Side-chain substitutions in a minibinder for a MarR family regulator

The target was a bacterial DNA-binding transcriptional regulator of the MarR family.

Target sequence: MSDTDTPWLDEQEMTLWRLWLRVQTELPAALGRGLAQDSELSMQDFETLVRLSEAPEGRLRISALAEGMHWERSRLSHHLRRMSGRGLVVKQDCLEDGRGSFVELTDAGRAALGSAAPGHVRIVRSLFFDGLQEDERQALTSFLERVLGRVQT

Starting minibinder sequence: QLSLDLSSSKSPEAKARMLALYEMYKYMKKNGPDPAGIKFIKKYGKGKFYKDFSEEQKKQLDAIIKELEALQ

Structure prediction before any mutation:
């Protein structure tokens, strides 16, 4: 009785949904293995470096970086401490009260990103874009835009 | 005292990696190295692009590691 009111996925919808969930787990894992092999950077290291490199003067408030990565502040703080120990980033305290601490990309972090990015792009192309037909790309782009439109509203 | 030689790198990736190693070295020298940082430099430096370092760059990497280990 309660099952008739629930809009359960049918078999084909469930198949697609399970594939989507597997891709979201397995593709980042494969990308992370390649990145670690090529550069000794984790995917999390790489994402942090990319976000900082795109920010003005290579710096962001830690709260803004956490929000962009969808991470808890404490998780990000621990991660940044590990990156700082490798010289990739530095934490800069706000002079007024310390609550608005910044993280800044170092020259070492910028160089590490420059060393890693070409290999990472090749793996992304190999695993995701090679073999993707133009009609598939257009349909997937359109579909993902609609989903994101609903999520971000 | 170590100086950086980027001019002999065989590829842009190897050049960027040697630059990153030198910047990591400067940071750790200034702030005191920790064992995790030195372990990272060893893996990072002798990784995929090590074959593309010049003999001088390989010597520079060895010197960086030795100096940081001595500072522990």
């Amino acid at each position: 009785m309660s099952d008739t009111d629930t809009p359960w996925l049918d078999e084909q919808e469930m198949t697609l949904w399970r594939l989507w969930l597997r891709v979201q787990t397995e593709l980042p894992a494969a990308l992370g293995r390649g990145l670690a092999q090529d550069s000794e950077l984790s995917m999390q290291d790489f994402e942090t470096l990319v976000r900082l490199s795109e920010a003005p003067e290579g710096r962001l408030r830690i709260s803004a970086l956490a929000e962009g990565m969808h991470w808890e502040r404490s998780r990000l703080s621990h991660h940044l401490r590990r990156m700082s120990g490798r010289g990739l980033v530095v934490k800069q305290d706000c002079l007024e009260d310390g609550r608005g601490s910044f993280v800044e990309l170092t020259d070492a972090g910028r160089a590490a990103l420059g060393s890693a990015a070409p290999g990472h792009v090749r793996i992304v192309r190999s695993l995701f874009f090679d073999g993707l037909q133009e009609d598939e790309r257009q349909a997937l782009t359109s579909f993902l835009e609609r989903v994101l439109g609903r999520v971000q509203t | 005292q170590l100086s950086l030689d980027l001019s002999s790198s065989k590829s842009p990736e190897a050049k960027a990696r040697m630059l990153a190693l030198y910047e990591m070295y400067k940071y750790m020298k200034k702030n005191g190295p920790d064992p995790a940082g030195i372990k990272f430099i060893k893996k990072y430096g002798k990784g995929k692009f090590y074959k593309d370092f010049s003999e001088e760059q390989k010597k520079q990497l060895d010197a960086i590691i030795k100096e940081l280990e001595a500072l522990q």

All structures and binding outcomes described here were computed rather than measured.

The first round made Tyr27Thr in helix 1 of the binder, where the tyrosine lay against target Gly87. The variant's predicted grip on the target was looser than before, so the starting design remained the template. No reliable binding geometry emerged. Threonine was probably too short to cover the exposed backbone of a glycine as an aromatic ring could.

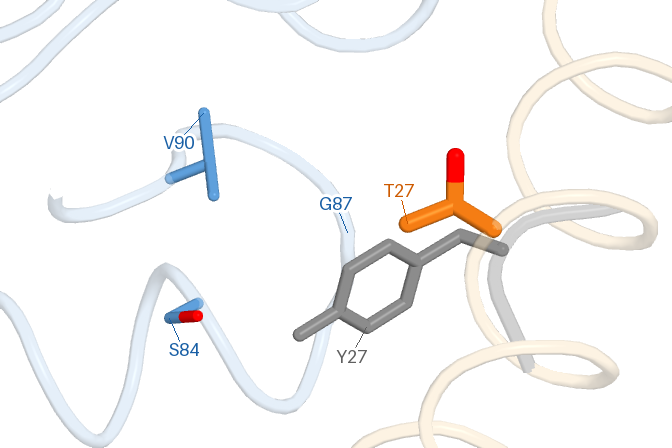
Tyr27Thr, with the old side chain in gray, the new one in orange and target Ser84, Gly87 and Val90 in blue. In every panel, a dashed line is a polar contact in that particular model; the description keeps to bonds found in a majority of the models.

Round 2 introduced Ala36Glu in binder helix 2, where alanine had no consistent partner. Next to the template, the variant was predicted to bind better, and it became the new template. The glutamate only grazed target Arg82, so any benefit may have come from loose attraction between opposite charges.

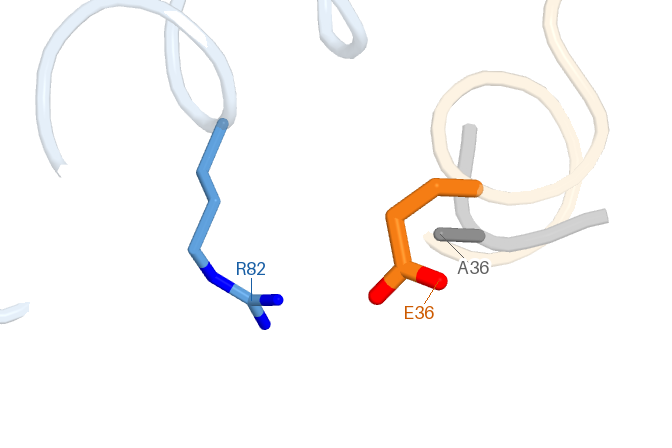
Ala36Glu beside target Arg82.

In round 3, Lys48Asn replaced a binder loop lysine that rested on target Asp38 and formed a salt bridge with it. The variant was expected to bind more weakly than the template and was set aside. Asparagine hydrogen-bonded to target Asp38 and the backbone of target Gln37, while binder Tyr44 gained a hydrogen bond to target Ser115. These neutral bonds apparently did not repay the loss of the charge pair.

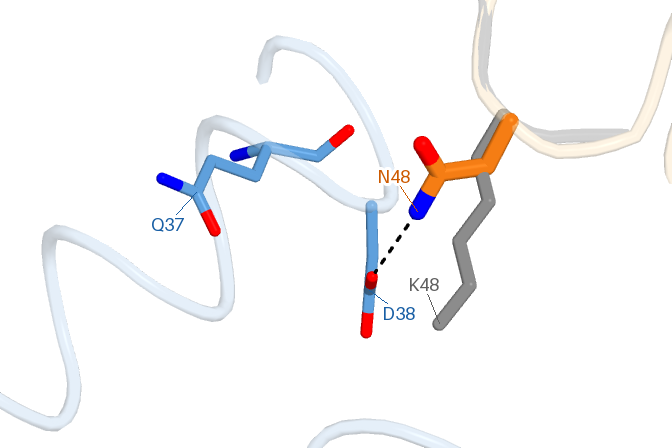
Lys48Asn beside target Gln37 and Asp38.

Round 4 tested Gly37Pro in binder helix 2, where glycine lightly touched target Gly85 and Arg86. Against the template, the variant lost heavily on predicted affinity, and it could not be placed on the target with confidence. Proline adds bulk and restricts the backbone, either of which could have disturbed this close approach.

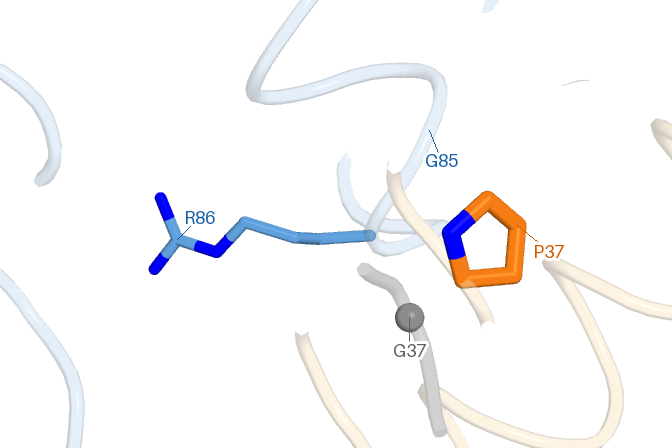
Gly37Pro near target Gly85 and Arg86.

Round 5 combined Phe40Ala/Lys43Asp in binder helix 2. Both original residues leaned on target Glu40, and the phenylalanine also met target Arg86. As modelled, the variant fell far short of the template, and its position on the target was uncertain. Removing a large ring and bringing an acid near a glutamate were both plausible costs, but this round could not separate them.

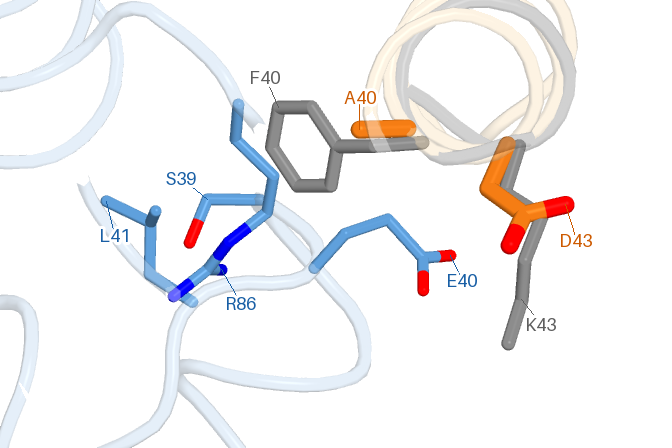
Phe40Ala/Lys43Asp laid onto the earlier design's pose, with target Ser39, Glu40, Leu41 and Arg86.

Round 6 made Phe40Met alone, again replacing the binder ring that lay against target Glu40 and Arg86. The computed grip was far looser than before, with no dependable pose. Methionine is hydrophobic but flexible, which suggested that the site needed the broad, rigid face of a ring.

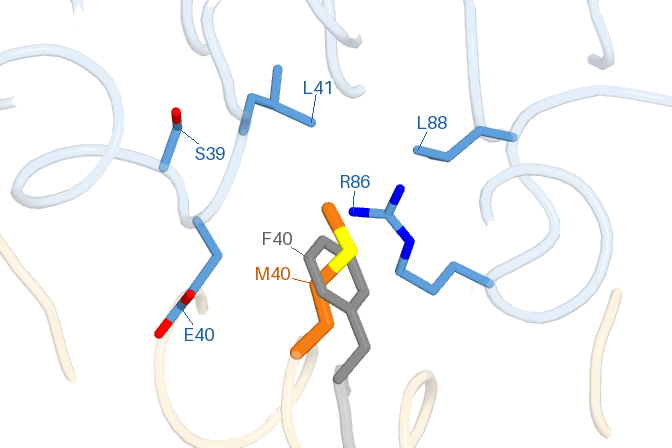
Phe40Met among target Ser39, Glu40, Leu41, Arg86 and Leu88.

In round 7, Arg17Phe replaced an arginine in binder helix 1 that hydrogen-bonded to target Ser115 and the backbone of target Asp38. Next to the template, the variant was predicted to bind much worse. Its contacts could not be assigned reliably, but a phenyl ring cannot donate those hydrogen bonds, and their loss was the likely cause.

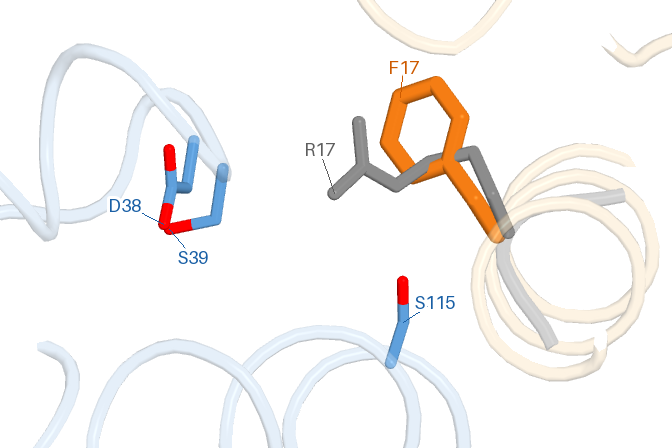
Arg17Phe laid onto the earlier design's pose, with target Asp38, Ser39 and Ser115.

Round 8 paired Glu23Asp/Lys48Gln. Binder Glu23, in helix 1, lay against target Ala108 and the like-charged Asp107, while binder Lys48 made its salt bridge to target Asp38. The variant was expected to bind far more weakly than the template, and no convincing complex emerged. Losing the lysine's charge fitted the result of round 3, although shortening the acid may also have contributed.

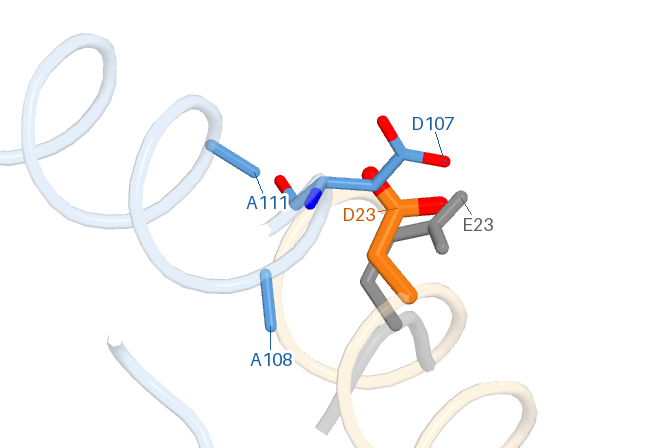
Glu23Asp near target Asp107, Ala108 and Ala111.

Round 9 examined Lys43Leu, where the binder lysine rested against target Glu40. Against the template, the variant lost by a wide margin on predicted affinity, and its placement was unresolved. A branched hydrocarbon was probably a poor neighbor for an acid that had faced a long, positively charged chain.

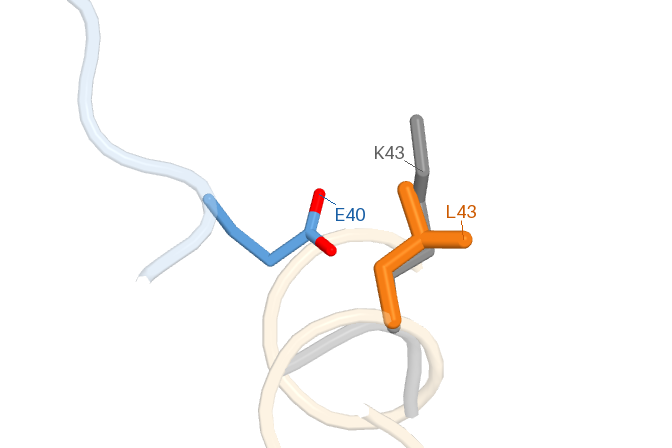
Lys43Leu beside target Glu40.

Round 10 made Met28Phe in binder helix 1, where methionine contacted target Arg86. In the prediction, this variant outperformed the template and was carried forward. Phenylalanine covered both Arg86 and Gly87 of the target. Elsewhere, binder Glu23 reached target Ala111, binder Lys43 formed a salt bridge with target Glu40, and binder Tyr44 hydrogen-bonded to target Ser115, although binder Leu19 left target Ala111. The broader side chain seemed to settle both helices more favorably.

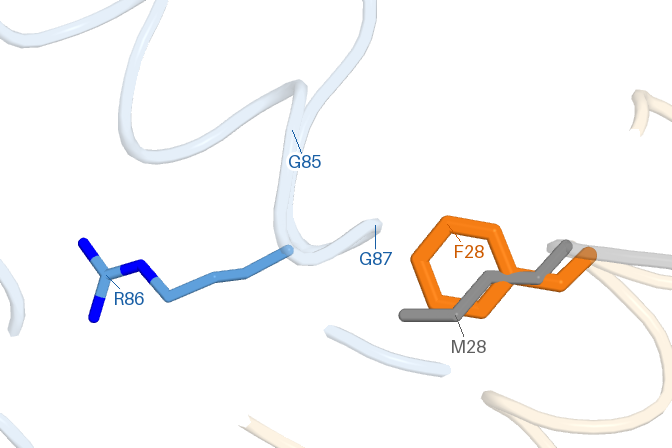
Met28Phe with target Gly85, Arg86 and Gly87.

In round 11, Phe28Arg/Lys43Arg replaced that ring over target Arg86 and Gly87, together with the lysine paired with target Glu40. The modelled grip was much looser than before. Binder Arg43 kept the packing and salt bridge, but binder Arg28 merely brushed target Ser84, Gly85 and Gly87, and binder Met24 lost contact with target Ala108. Trading a ring for a positive charge near target Arg86 was the likelier cause, though neither substitution was tested alone.

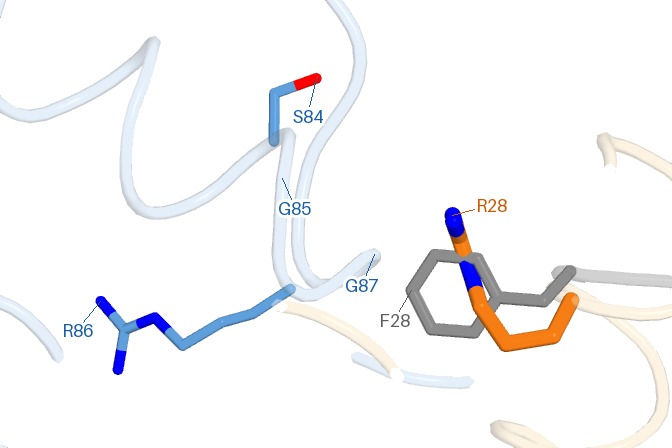
Phe28Arg near target Ser84, Gly85, Arg86 and Gly87.

Round 12 combined Arg17Phe/Glu23Ile in binder helix 1. The arginine had hydrogen-bonded to target Asp38 and Ser115, and the glutamate had touched target Asp107, Ala108 and Ala111. Next to the template, the variant bound far worse in the prediction and had no trustworthy pose. Arg17Phe had already fared badly alone, so the value of removing the like charge near target Asp107 remained unknown.

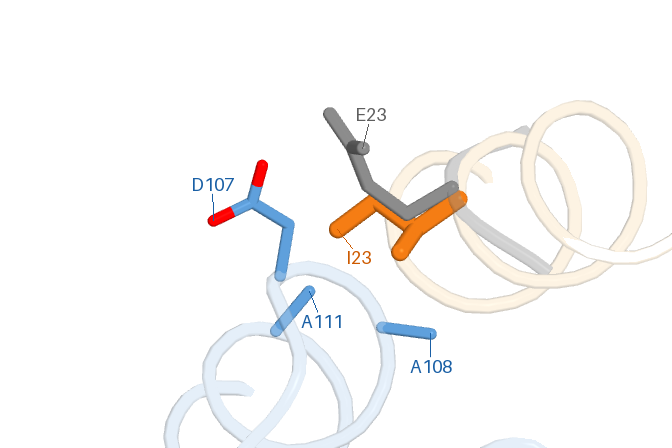
Glu23Ile in the variant laid onto the earlier design's pose, with target Asp107, Ala108 and Ala111.

Round 13 tested Glu13His in binder helix 1, where glutamate formed a salt bridge with target Arg122. The variant was expected to bind much more weakly than the template. Histidine hydrogen-bonded to the same arginine, and binder Phe49 came to rest on target Asp38. A small, largely neutral ring apparently could not make up for the lost charge attraction.

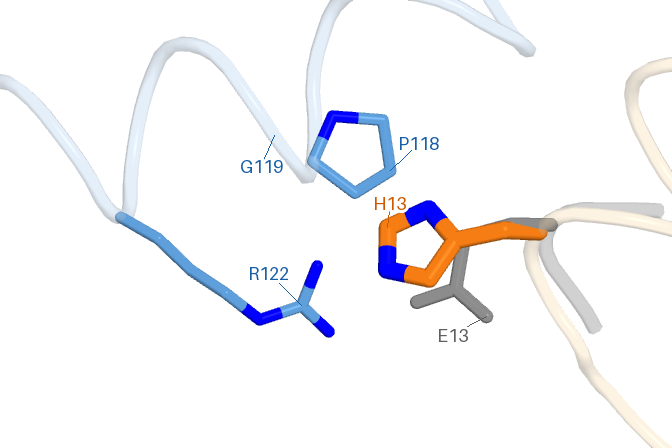
Glu13His with target Pro118, Gly119 and Arg122.

In round 14, Phe40Tyr added a hydroxyl to the binder ring lying on target Glu40 and Arg86. Against the template, the variant lost on computed affinity. Tyrosine retained that packing and hydrogen-bonded to the backbone of target Ser39, but binder Met24 parted from target Ala108. The ring probably made this loss milder than that with methionine, while accommodating the hydroxyl may have shifted the binder.

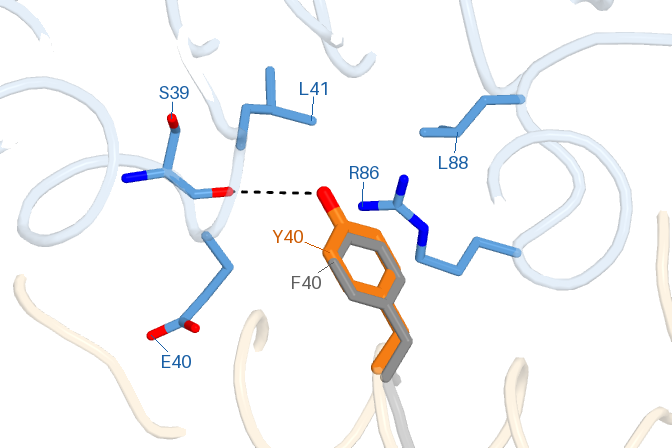
Phe40Tyr among target Ser39, Glu40, Leu41, Arg86 and Leu88.

Round 15 made Glu13Tyr/Tyr44Met. Binder Glu13 had paired with target Arg122, and Tyr44 in binder helix 2 had lain on target Ser39 and Glu40 while hydrogen-bonding to target Ser115. As modelled, the variant performed about like the template, which was retained. Binder Tyr13 lay against target Pro118 and Arg122 and hydrogen-bonded to the latter, whereas binder Met44 only skimmed target Ser39 and Glu40. Binder Arg17, Asp34 and Phe40 gained contact with target Ser39, Gly85 and Leu41, respectively, and binder Lys43 lost its salt bridge. Packing combined with a hydrogen bond may have stood in for the charge at position 13, but the two substitutions could also have offset each other.

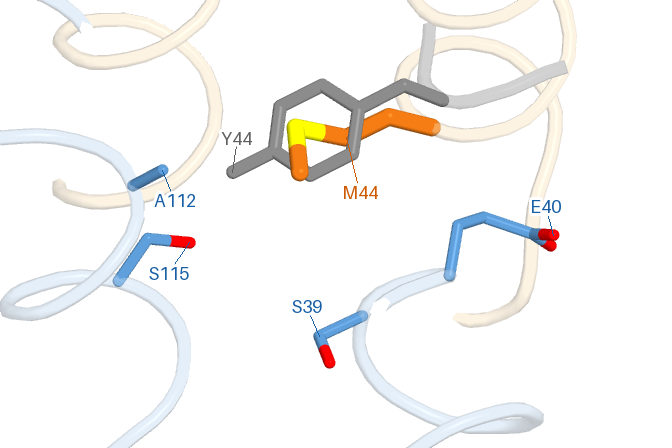
Tyr44Met near target Ser39, Glu40, Ala112 and Ser115.

Round 16 introduced Glu13Met, again replacing the binder's salt-bridge partner for target Arg122. The predicted grip was far looser than before. Methionine rested on target Pro118 without engaging the arginine. Taken with the histidine and tyrosine variants, this suggested that neither packing nor a hydrogen bond could replace the charge pair on its own.

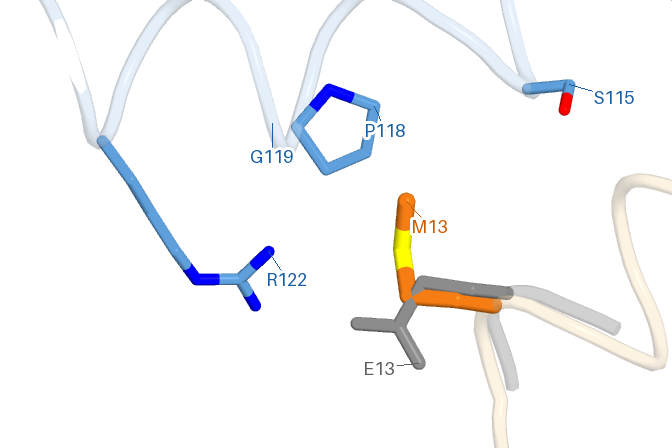
Glu13Met with target Ser115, Pro118, Gly119 and Arg122.

In round 17, Asp34Thr changed a binder loop residue that made only glancing contact with target Gly85. Next to the template, the variant was predicted to bind better, and it took the template's place. Threonine hydrogen-bonded to the backbone of that glycine. Its hydroxyl can donate to a backbone carbonyl, as a charged aspartate cannot, which probably explained the gain.

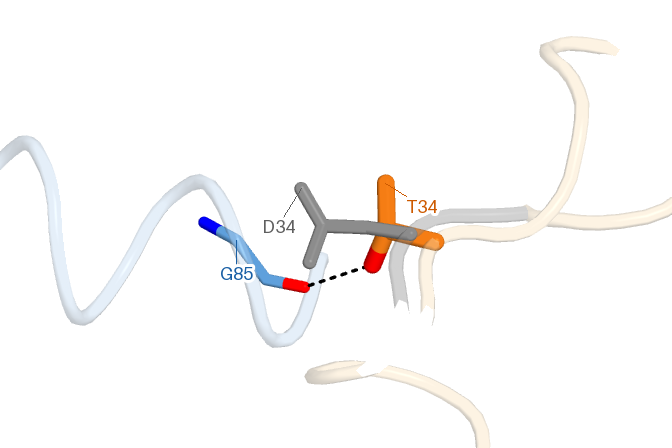
Asp34Thr beside target Gly85.

Round 18 tested Gly37Ser, at a binder glycine whose backbone now hydrogen-bonded to that of target Gly85. The variant was expected to bind far more weakly than the template. Serine kept only a faint contact with the target glycine, and the hydrogen bond from binder Thr34 also disappeared. Together with the proline result, this implied that there was little room for any side chain here.

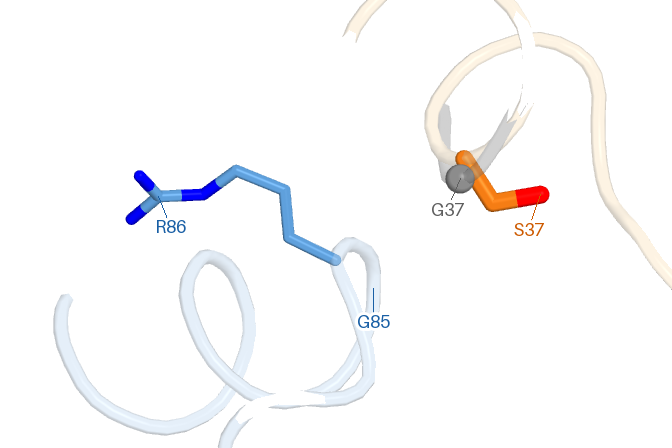
Gly37Ser near target Gly85 and Arg86.

Round 19 combined Met24Leu/Tyr44Phe. Binder Met24, in helix 1, touched target Ala108, while binder Tyr44 lay on target Ser39 and Glu40 and hydrogen-bonded to target Ser115. In the prediction, the variant outperformed the template, and both substitutions were kept. Leucine stayed on target Ala108, and the new phenylalanine, lacking the hydrogen bond, settled against target Ser39 and Ala112. Binder Phe40 additionally reached target Leu41 and Leu88. Closer nonpolar packing was the likely benefit, though neither substitution could be credited alone.

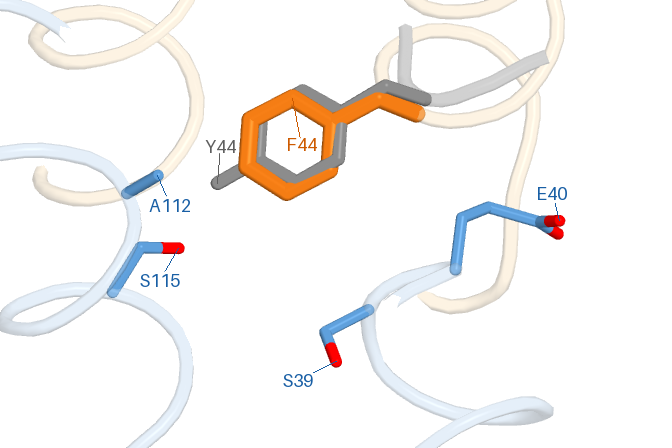
Tyr44Phe with target Ser39, Glu40, Ala112 and Ser115.

That variant was the best overall, carrying Met24Leu/Met28Phe/Asp34Thr/Ala36Glu/Tyr44Phe. It was predicted to bind far better than the starting design, through a confidently modelled interface.

Final minibinder sequence: QLSLDLSSSKSPEAKARMLALYELYKYFKKNGPTPEGIKFIKKFGKGKFYKDFSEEQKKQLDAIIKELEALQ

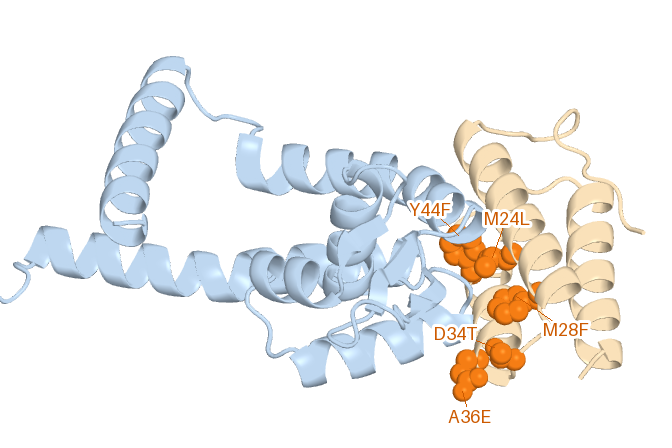
The whole final complex, with the target in pale blue, the binder in pale orange and side chains that differ from the start as orange spheres.

The predictions favored a binder with aromatic rings at the heart of its interface: Tyr27 and Phe28 over the target surface around Gly87, and Phe40 against target Glu40, Leu41, Arg86 and Leu88. Binder Leu24 and Phe44 were favored as a pair, facing target Ala108 and Ala112. At target Gly85, the preference was for close hydrogen bonding to the backbone, supplied by binder Thr34 and Gly37.

Around this center, the predictions favored complementary polar groups: binder Glu13 for target Arg122, binder Arg17 for target Ser115 and the Asp38 backbone, and binder Lys43 and Lys48 for target Glu40 and Asp38. An acid at binder position 36, near target Arg82, was also preferred. In the binder, they disfavored removing the central rings, adding a hydroxyl to Phe40, replacing Gly37, and exchanging the charged anchors for neutral residues. The only such exchange they tolerated was tyrosine at position 13, made alongside Tyr44Met, where the ring offered both packing and a hydrogen bond.